Nanobody design against GABARAPL1

An arginine stands between two hydrophobic pockets on gamma-aminobutyric acid receptor-associated protein-like 1 (GABARAPL1), offering hydrogen bonds in an otherwise oily stretch of the site. All structures and outcomes here come from comparing computed models, and none is measured.

Target sequence: MKFVYKEEHAFEKRRSEGEKIRKKYPDRVPVIVEKAPKARIGDLDKKKYLVPSDLTVGQFYFLIRKRIHLRAEDALFFFVNNVIPPTSATMGQLYQEHHEEDFFLYIAYSDESVYGM

Starting nanobody: EVQLLESGGGEVQPGGSLRLSCAASGFTISDKALSWYRQAPGKQREWVSTIGLGGSTKYAESVKGRFTISRDNAKNTLYLQMSSLRAEDTAVYYCAAADKIVPFSDLTPNGLPFYWGQGTLVTVKP

Folding the sequences together gives this model.
Amino acid sequence: MKFVYKEEHAFEKRRSEGEKIRKKYPDRVPVIVEKAPKARIGDLDKKKYLVPSDLTVGQFYFLIRKRIHLRAEDALFFFVNNVIPPTSATMGQLYQEHHEEDFFLYIAYSDESVYGM
Amino acid sequence: EVQLLESGGGEVQPGGSLRLSCAASGFTISDKALSWYRQAPGKQREWVSTIGLGGSTKYAESVKGRFTISRDNAKNTLYLQMSSLRAEDTAVYYCAAADKIVPFSDLTPNGLPFYWGQGTLVTVKP
Repeated sequence: MKFVYKEEHAFEKRRSEGEKIRKKYPDRVPVIVEKAPKARIGDLDKKKYLVPSDLTVGQFYFLIRKRIHLRAEDALFFFVNNVIPPTSATMGQLYQEHHEEDFFLYIAYSDESVYGM
Repeated sequence: EVQLLESGGGEVQPGGSLRLSCAASGFTISDKALSWYRQAPGKQREWVSTIGLGGSTKYAESVKGRFTISRDNAKNTLYLQMSSLRAEDTAVYYCAAADKIVPFSDLTPNGLPFYWGQGTLVTVKP
């Protein structure tokens, strides 16, 4: 998956920041959240977040829906490594399984159930 | 108005126990991340414990096995049960509440943008 954050920030800078944040906030995980290509959905005003490890993906969906002002009928899908994560997983489990070498977890969001469509 | 009010501090002998309480008003404690911090004289404020949404708990290594964090959502109150107290536990103890999702732009030099209580002093006599 393609993330603008990686294009705008050098790997060593991202890794240094991610490592420091993980050490300083051991009960939280750093995540990058970006709109998927071609998605017809509102933008987030921020892309870099610190979230509790025990927050579920379902709770995270609810919070992101609020931040982009989605209506109840609007679809929202998350993608981690091109896969839709289960809503019962915690953000800490998702981070442990899918964080990148820069210590960030990368999440794309879309109104479509297939990434890039 | 968001307020956090700590109580239960006092003087105790080494090996003794205290239970700290933190009553929240102006918000529901289940809507925020909840933690205890402490600050000894001349030192920086340090993290002590956090309780998560599902009741999962985490502790600083220095207090693990001795302190227990808990909450009562019906009373809107966070607790810290402290046992086997030592001189190095002497500090002002603060409860803290923070938003679940925090943009990095909202982080401060002191860490997360917390709602803080006024603190309660715990003194473990030598």

Numbering is sequential along each chain. The binder meets the site mainly through CDR3, where the backbones of D99 and K100 hydrogen bond to that arginine, target R28. Binder I101 lies against target V51, F60 and L63, while binder F104 occupies the pocket formed by target E17, I21, P30, K48, Y49, L50 and the target's own F104. Each round modifies the reference, the best design so far, and is compared with it.

Round 1 makes K58N/S105Y/L112F, and the variant ranks far lower. Binder L112 originally rests on target Y25 and R28, with a backbone hydrogen bond to Y25, while K58 and S105 only graze target D27 and K46, respectively. The variant has no reliable pose, so the cause is unresolved.

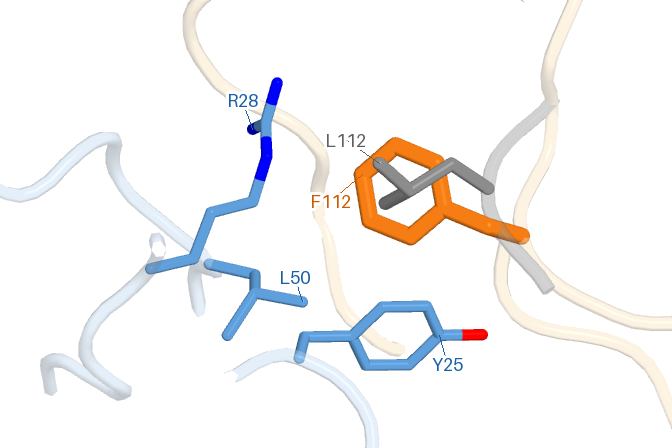
L112F beside target Y25, R28 and L50, with the old side chain gray, the new one orange and target residues blue. In every panel, a dashed line is a polar contact in that particular model; some don't hold up in repeat predictions, and the text doesn't count them.

With G52H/I101W/P103R in round 2, predicted affinity falls sharply. Tryptophan may overfill the pocket around binder I101. Arginine replaces a proline lying against target K46 and Y49, possibly loosening the loop and bringing like charges together. Binder G52 only brushes target D54. No dependable pose tests these ideas.

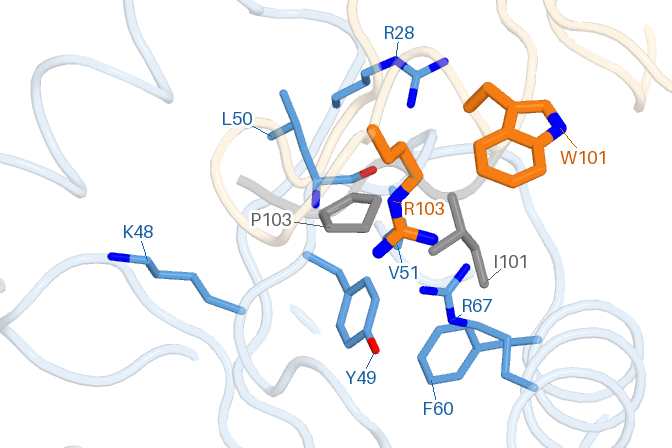
I101W and P103R laid onto the reference pose, near target Y49, V51 and F60.

Round 3 tries V102W/G111A/L112H, and the modelled interface deteriorates greatly. Binder V102 normally pairs its backbone with target L50, G111 skims target K24 and Y25, and L112 covers target Y25 and R28. Added bulk could distort the loop, but the variant's placement is uncertain.

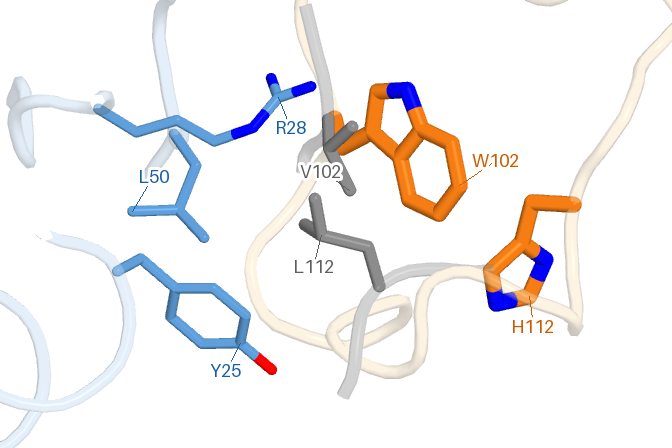
V102W and L112H with target Y25, R28 and L50.

P109Q, in round 4, leaves the ranking about level. Proline and glutamine both make only glancing contact with target K24, suggesting a peripheral position. The substitution is not kept.

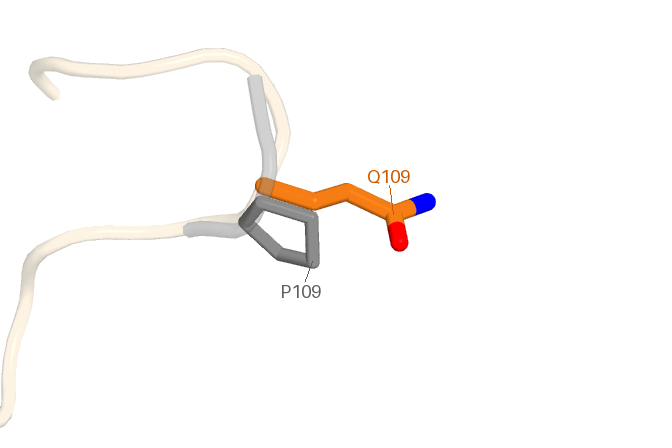
P109Q, with no target residue close enough to be drawn.

In round 5, L112Y has an essentially neutral predicted effect. Tyrosine stays against target Y25 and R28 and reaches L50, but the backbone hydrogen bond to Y25 disappears. Gain and loss may cancel, and the reference is unchanged.

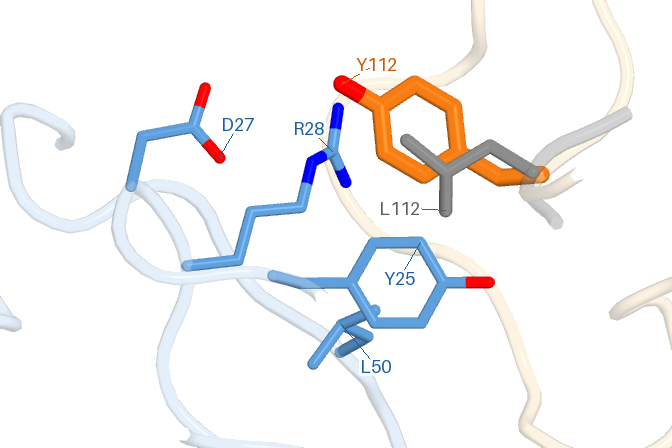
L112Y among target Y25, D27, R28 and L50.

Round 6 introduces S35N, which ranks about the same. Neither side chain at this CDR1 position makes lasting contact with the target, and serine stays.

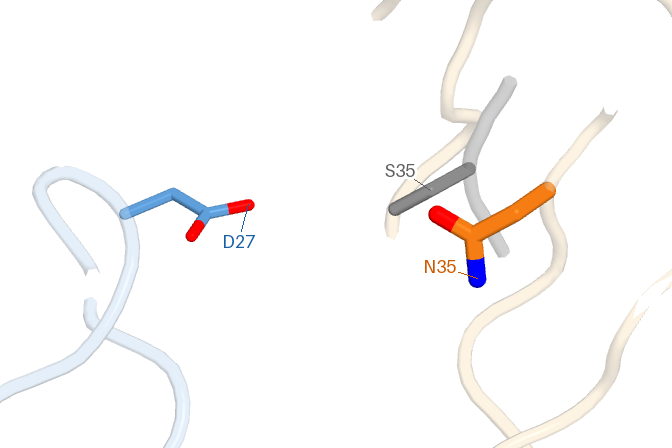
S35N and target D27.

The round 7 variant, D99Y/L107H/P109Q, is predicted to bind much more weakly. In the reference, the D99 backbone bonds to target R28, and L107 lightly touches target I21, Y25 and L50. No clear pose emerges. Since P109Q alone is neutral, suspicion falls on removing an acid near the arginine or putting a more polar residue beside a hydrophobic patch.

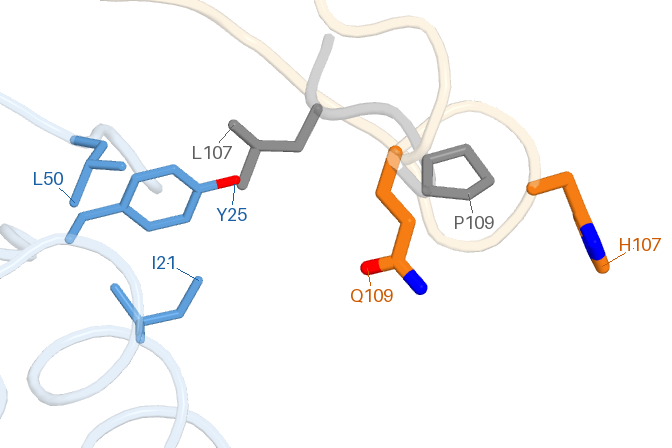
P109Q and L107H laid onto the reference pose, with target I21, Y25 and L50.

Round 8 makes F104R alone, and the predicted effect is strongly negative. The binder's phenylalanine fills the pocket around target I21, P30 and L50 and pairs its backbone with target K48. With arginine, the binder cannot be placed reliably, probably because burying a charge in place of a nonpolar ring is costly, even with target E17 nearby.

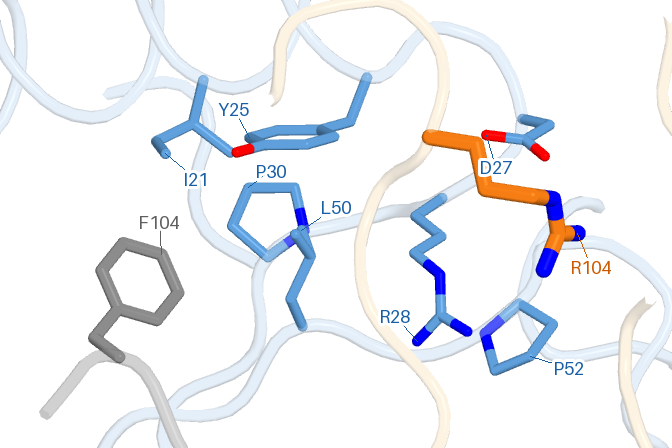
F104R laid onto the reference pose, near target I21, Y25, P30 and L50.

L112E ranks lower in round 9. Leucine offers a nonpolar surface to target Y25 and R28. Glutamate might in principle pair with the arginine, but no settled pose supports this, and the patch seems to prefer hydrophobic cover.

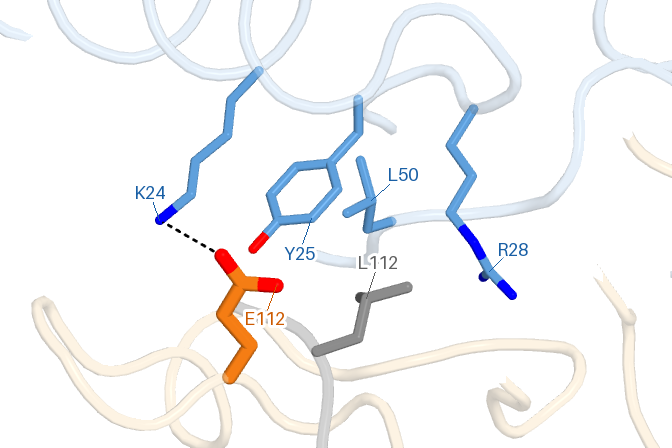
L112E with target K24, Y25, R28 and L50.

Round 10 combines D99Y/S105K/L112I, and predicted affinity falls. The binder loses an acid near target R28, gains a lysine near target K46 and changes its branching against target Y25 and R28. A more positive loop may suit this basic surface poorly, though the pose is uncertain and the effects cannot be separated.

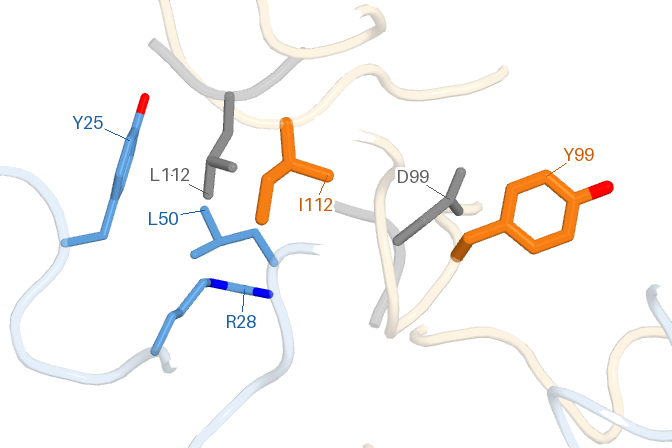
L112I and D99Y beside target Y25, R28 and L50.

With A98F/F104Y/G111K in round 11, the modelled interface deteriorates. A hydroxyl is added to the binder's pocket-filling ring, and large side chains replace A98, which grazes target R28, and G111, which grazes target K24 and Y25. Crowding or charge repulsion is plausible, but there are no trustworthy new contacts to show either.

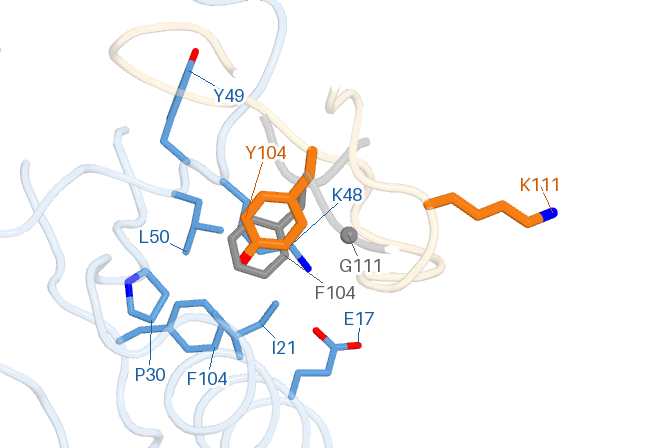
F104Y and G111K with target E17, I21, P30, K48 and L50.

Round 12 brings L53V/V102T/F104R, which ranks far lower. Binder L53 originally skirts target D54, L55 and Q59, and V102 pairs with target L50. The variant finds no convincing pose. F104R is damaging enough alone to account for this, so little is learned about its companions.

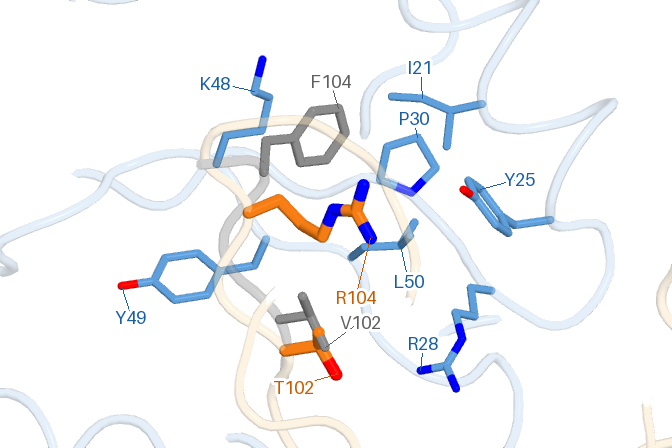
F104R and V102T near target I21, P30, K48, Y49 and L50.

Round 13 makes A33S/K100F/F114Y, and predicted affinity rises. Binder F100 retains the backbone bond to target R28 and the contact with L63, and adds target P52. A ring probably suits this nonpolar patch better than lysine does, although the substitution is not isolated. S33 loses alanine's faint contact with target R28, and neither residue at binder position 114 steadily engages the target. This variant replaces the starting design as the reference.

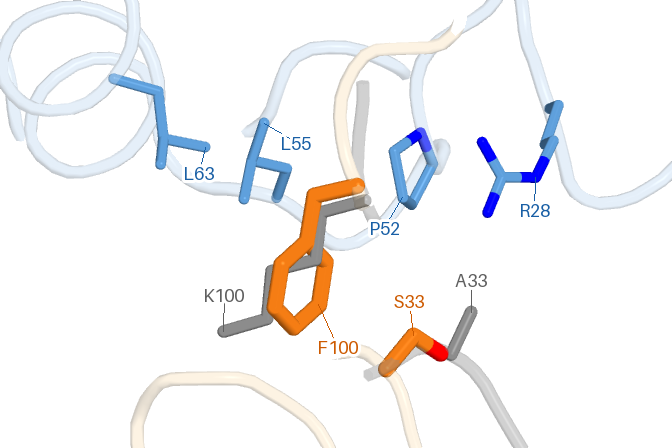
K100F and A33S with target R28, P52, L55 and L63.

For V102I/F104R/L107I in round 14, the predicted effect is strongly negative. Binder V102 and L107 both meet target L50 in the reference, and their replacements are conservative. The pose becomes unreliable, with arginine at the aromatic anchor again the likeliest cause. None of the three is kept.

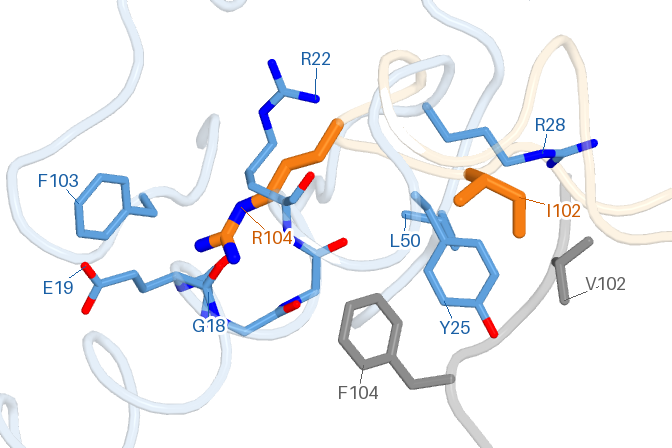
F104R and V102I laid onto the reference pose, near target I21, Y25, R28 and L50.

F100Y, in round 15, is predicted to bind more tightly. Tyrosine preserves the backbone bond to target R28 and the packing against P52 and L63, and also reaches target L55. Its extra length apparently covers the patch more fully, as no new hydrogen bond appears. Y100 joins the reference.

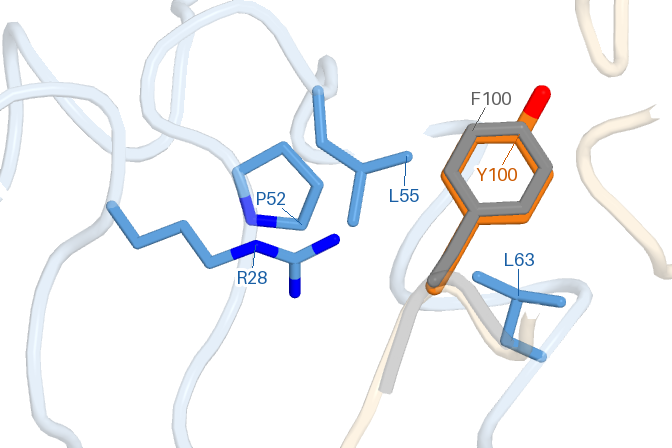
F100Y among target R28, P52, L55 and L63.

Round 16 makes L112I alone, and the modelled interface improves. Both isomers lie against target Y25 and R28, so the contacts do not explain the gain. The substitution is kept. Its presence in round 10 suggests that a useful change can be masked by its companions, although the reference then was different.

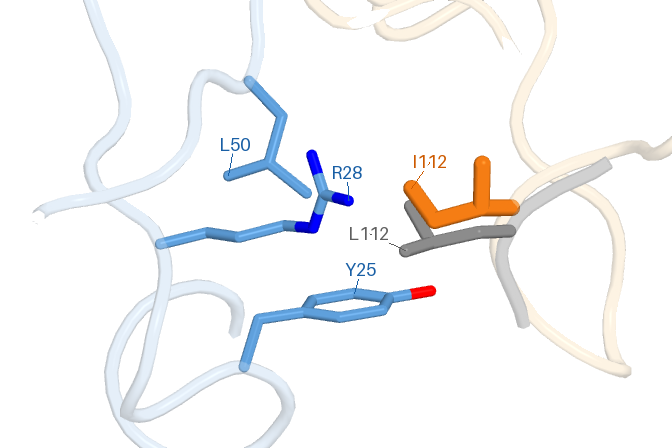
L112I beside target Y25, R28 and L50.

The best design overall carries A33S/K100Y/L112I/F114Y. It ranks far higher than the start, and its interface is predicted with confidence.

Final nanobody: EVQLLESGGGEVQPGGSLRLSCAASGFTISDKSLSWYRQAPGKQREWVSTIGLGGSTKYAESVKGRFTISRDNAKNTLYLQMSSLRAEDTAVYYCAAADYIVPFSDLTPNGIPYYWGQGTLVTVKP

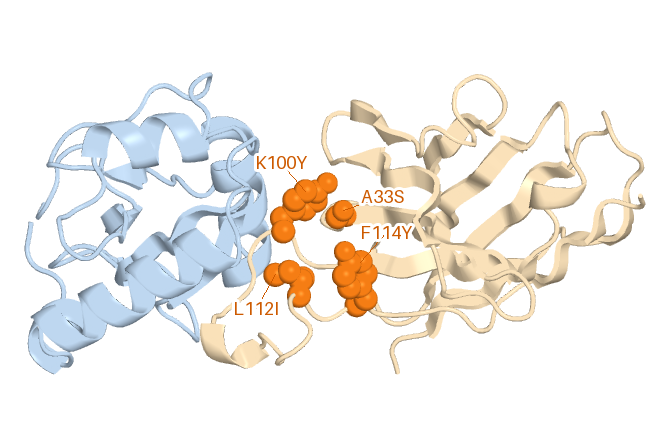
The whole final complex, with the target pale blue, the binder pale orange and side chains that differ from the start as orange spheres.

The predictions favor a CDR3 that runs along the target's strand and fills both pockets. Binder V102 and F104 pair their backbones with target L50 and K48, with P103 between them against target K46 and Y49. Phenylalanine is favored at 104, and the aliphatic I101 sits among target Y49, V51, F60, L63 and I64, though it is never varied alone.

Around this core, the models prefer tyrosine at binder position 100, over target P52, L55 and L63, and isoleucine at 112, against target Y25 and R28. In the final model, binder L107 also covers target Y25 and L50, binder L53 meets target Q59, F62 and L63, and binder S30 and D31 engage target K66.

The predictions argue most directly against arginine at binder position 104 and glutamate at 112. Tryptophan at 101 or 102 and tyrosine at 99 also warrant caution, though they appear only in combinations.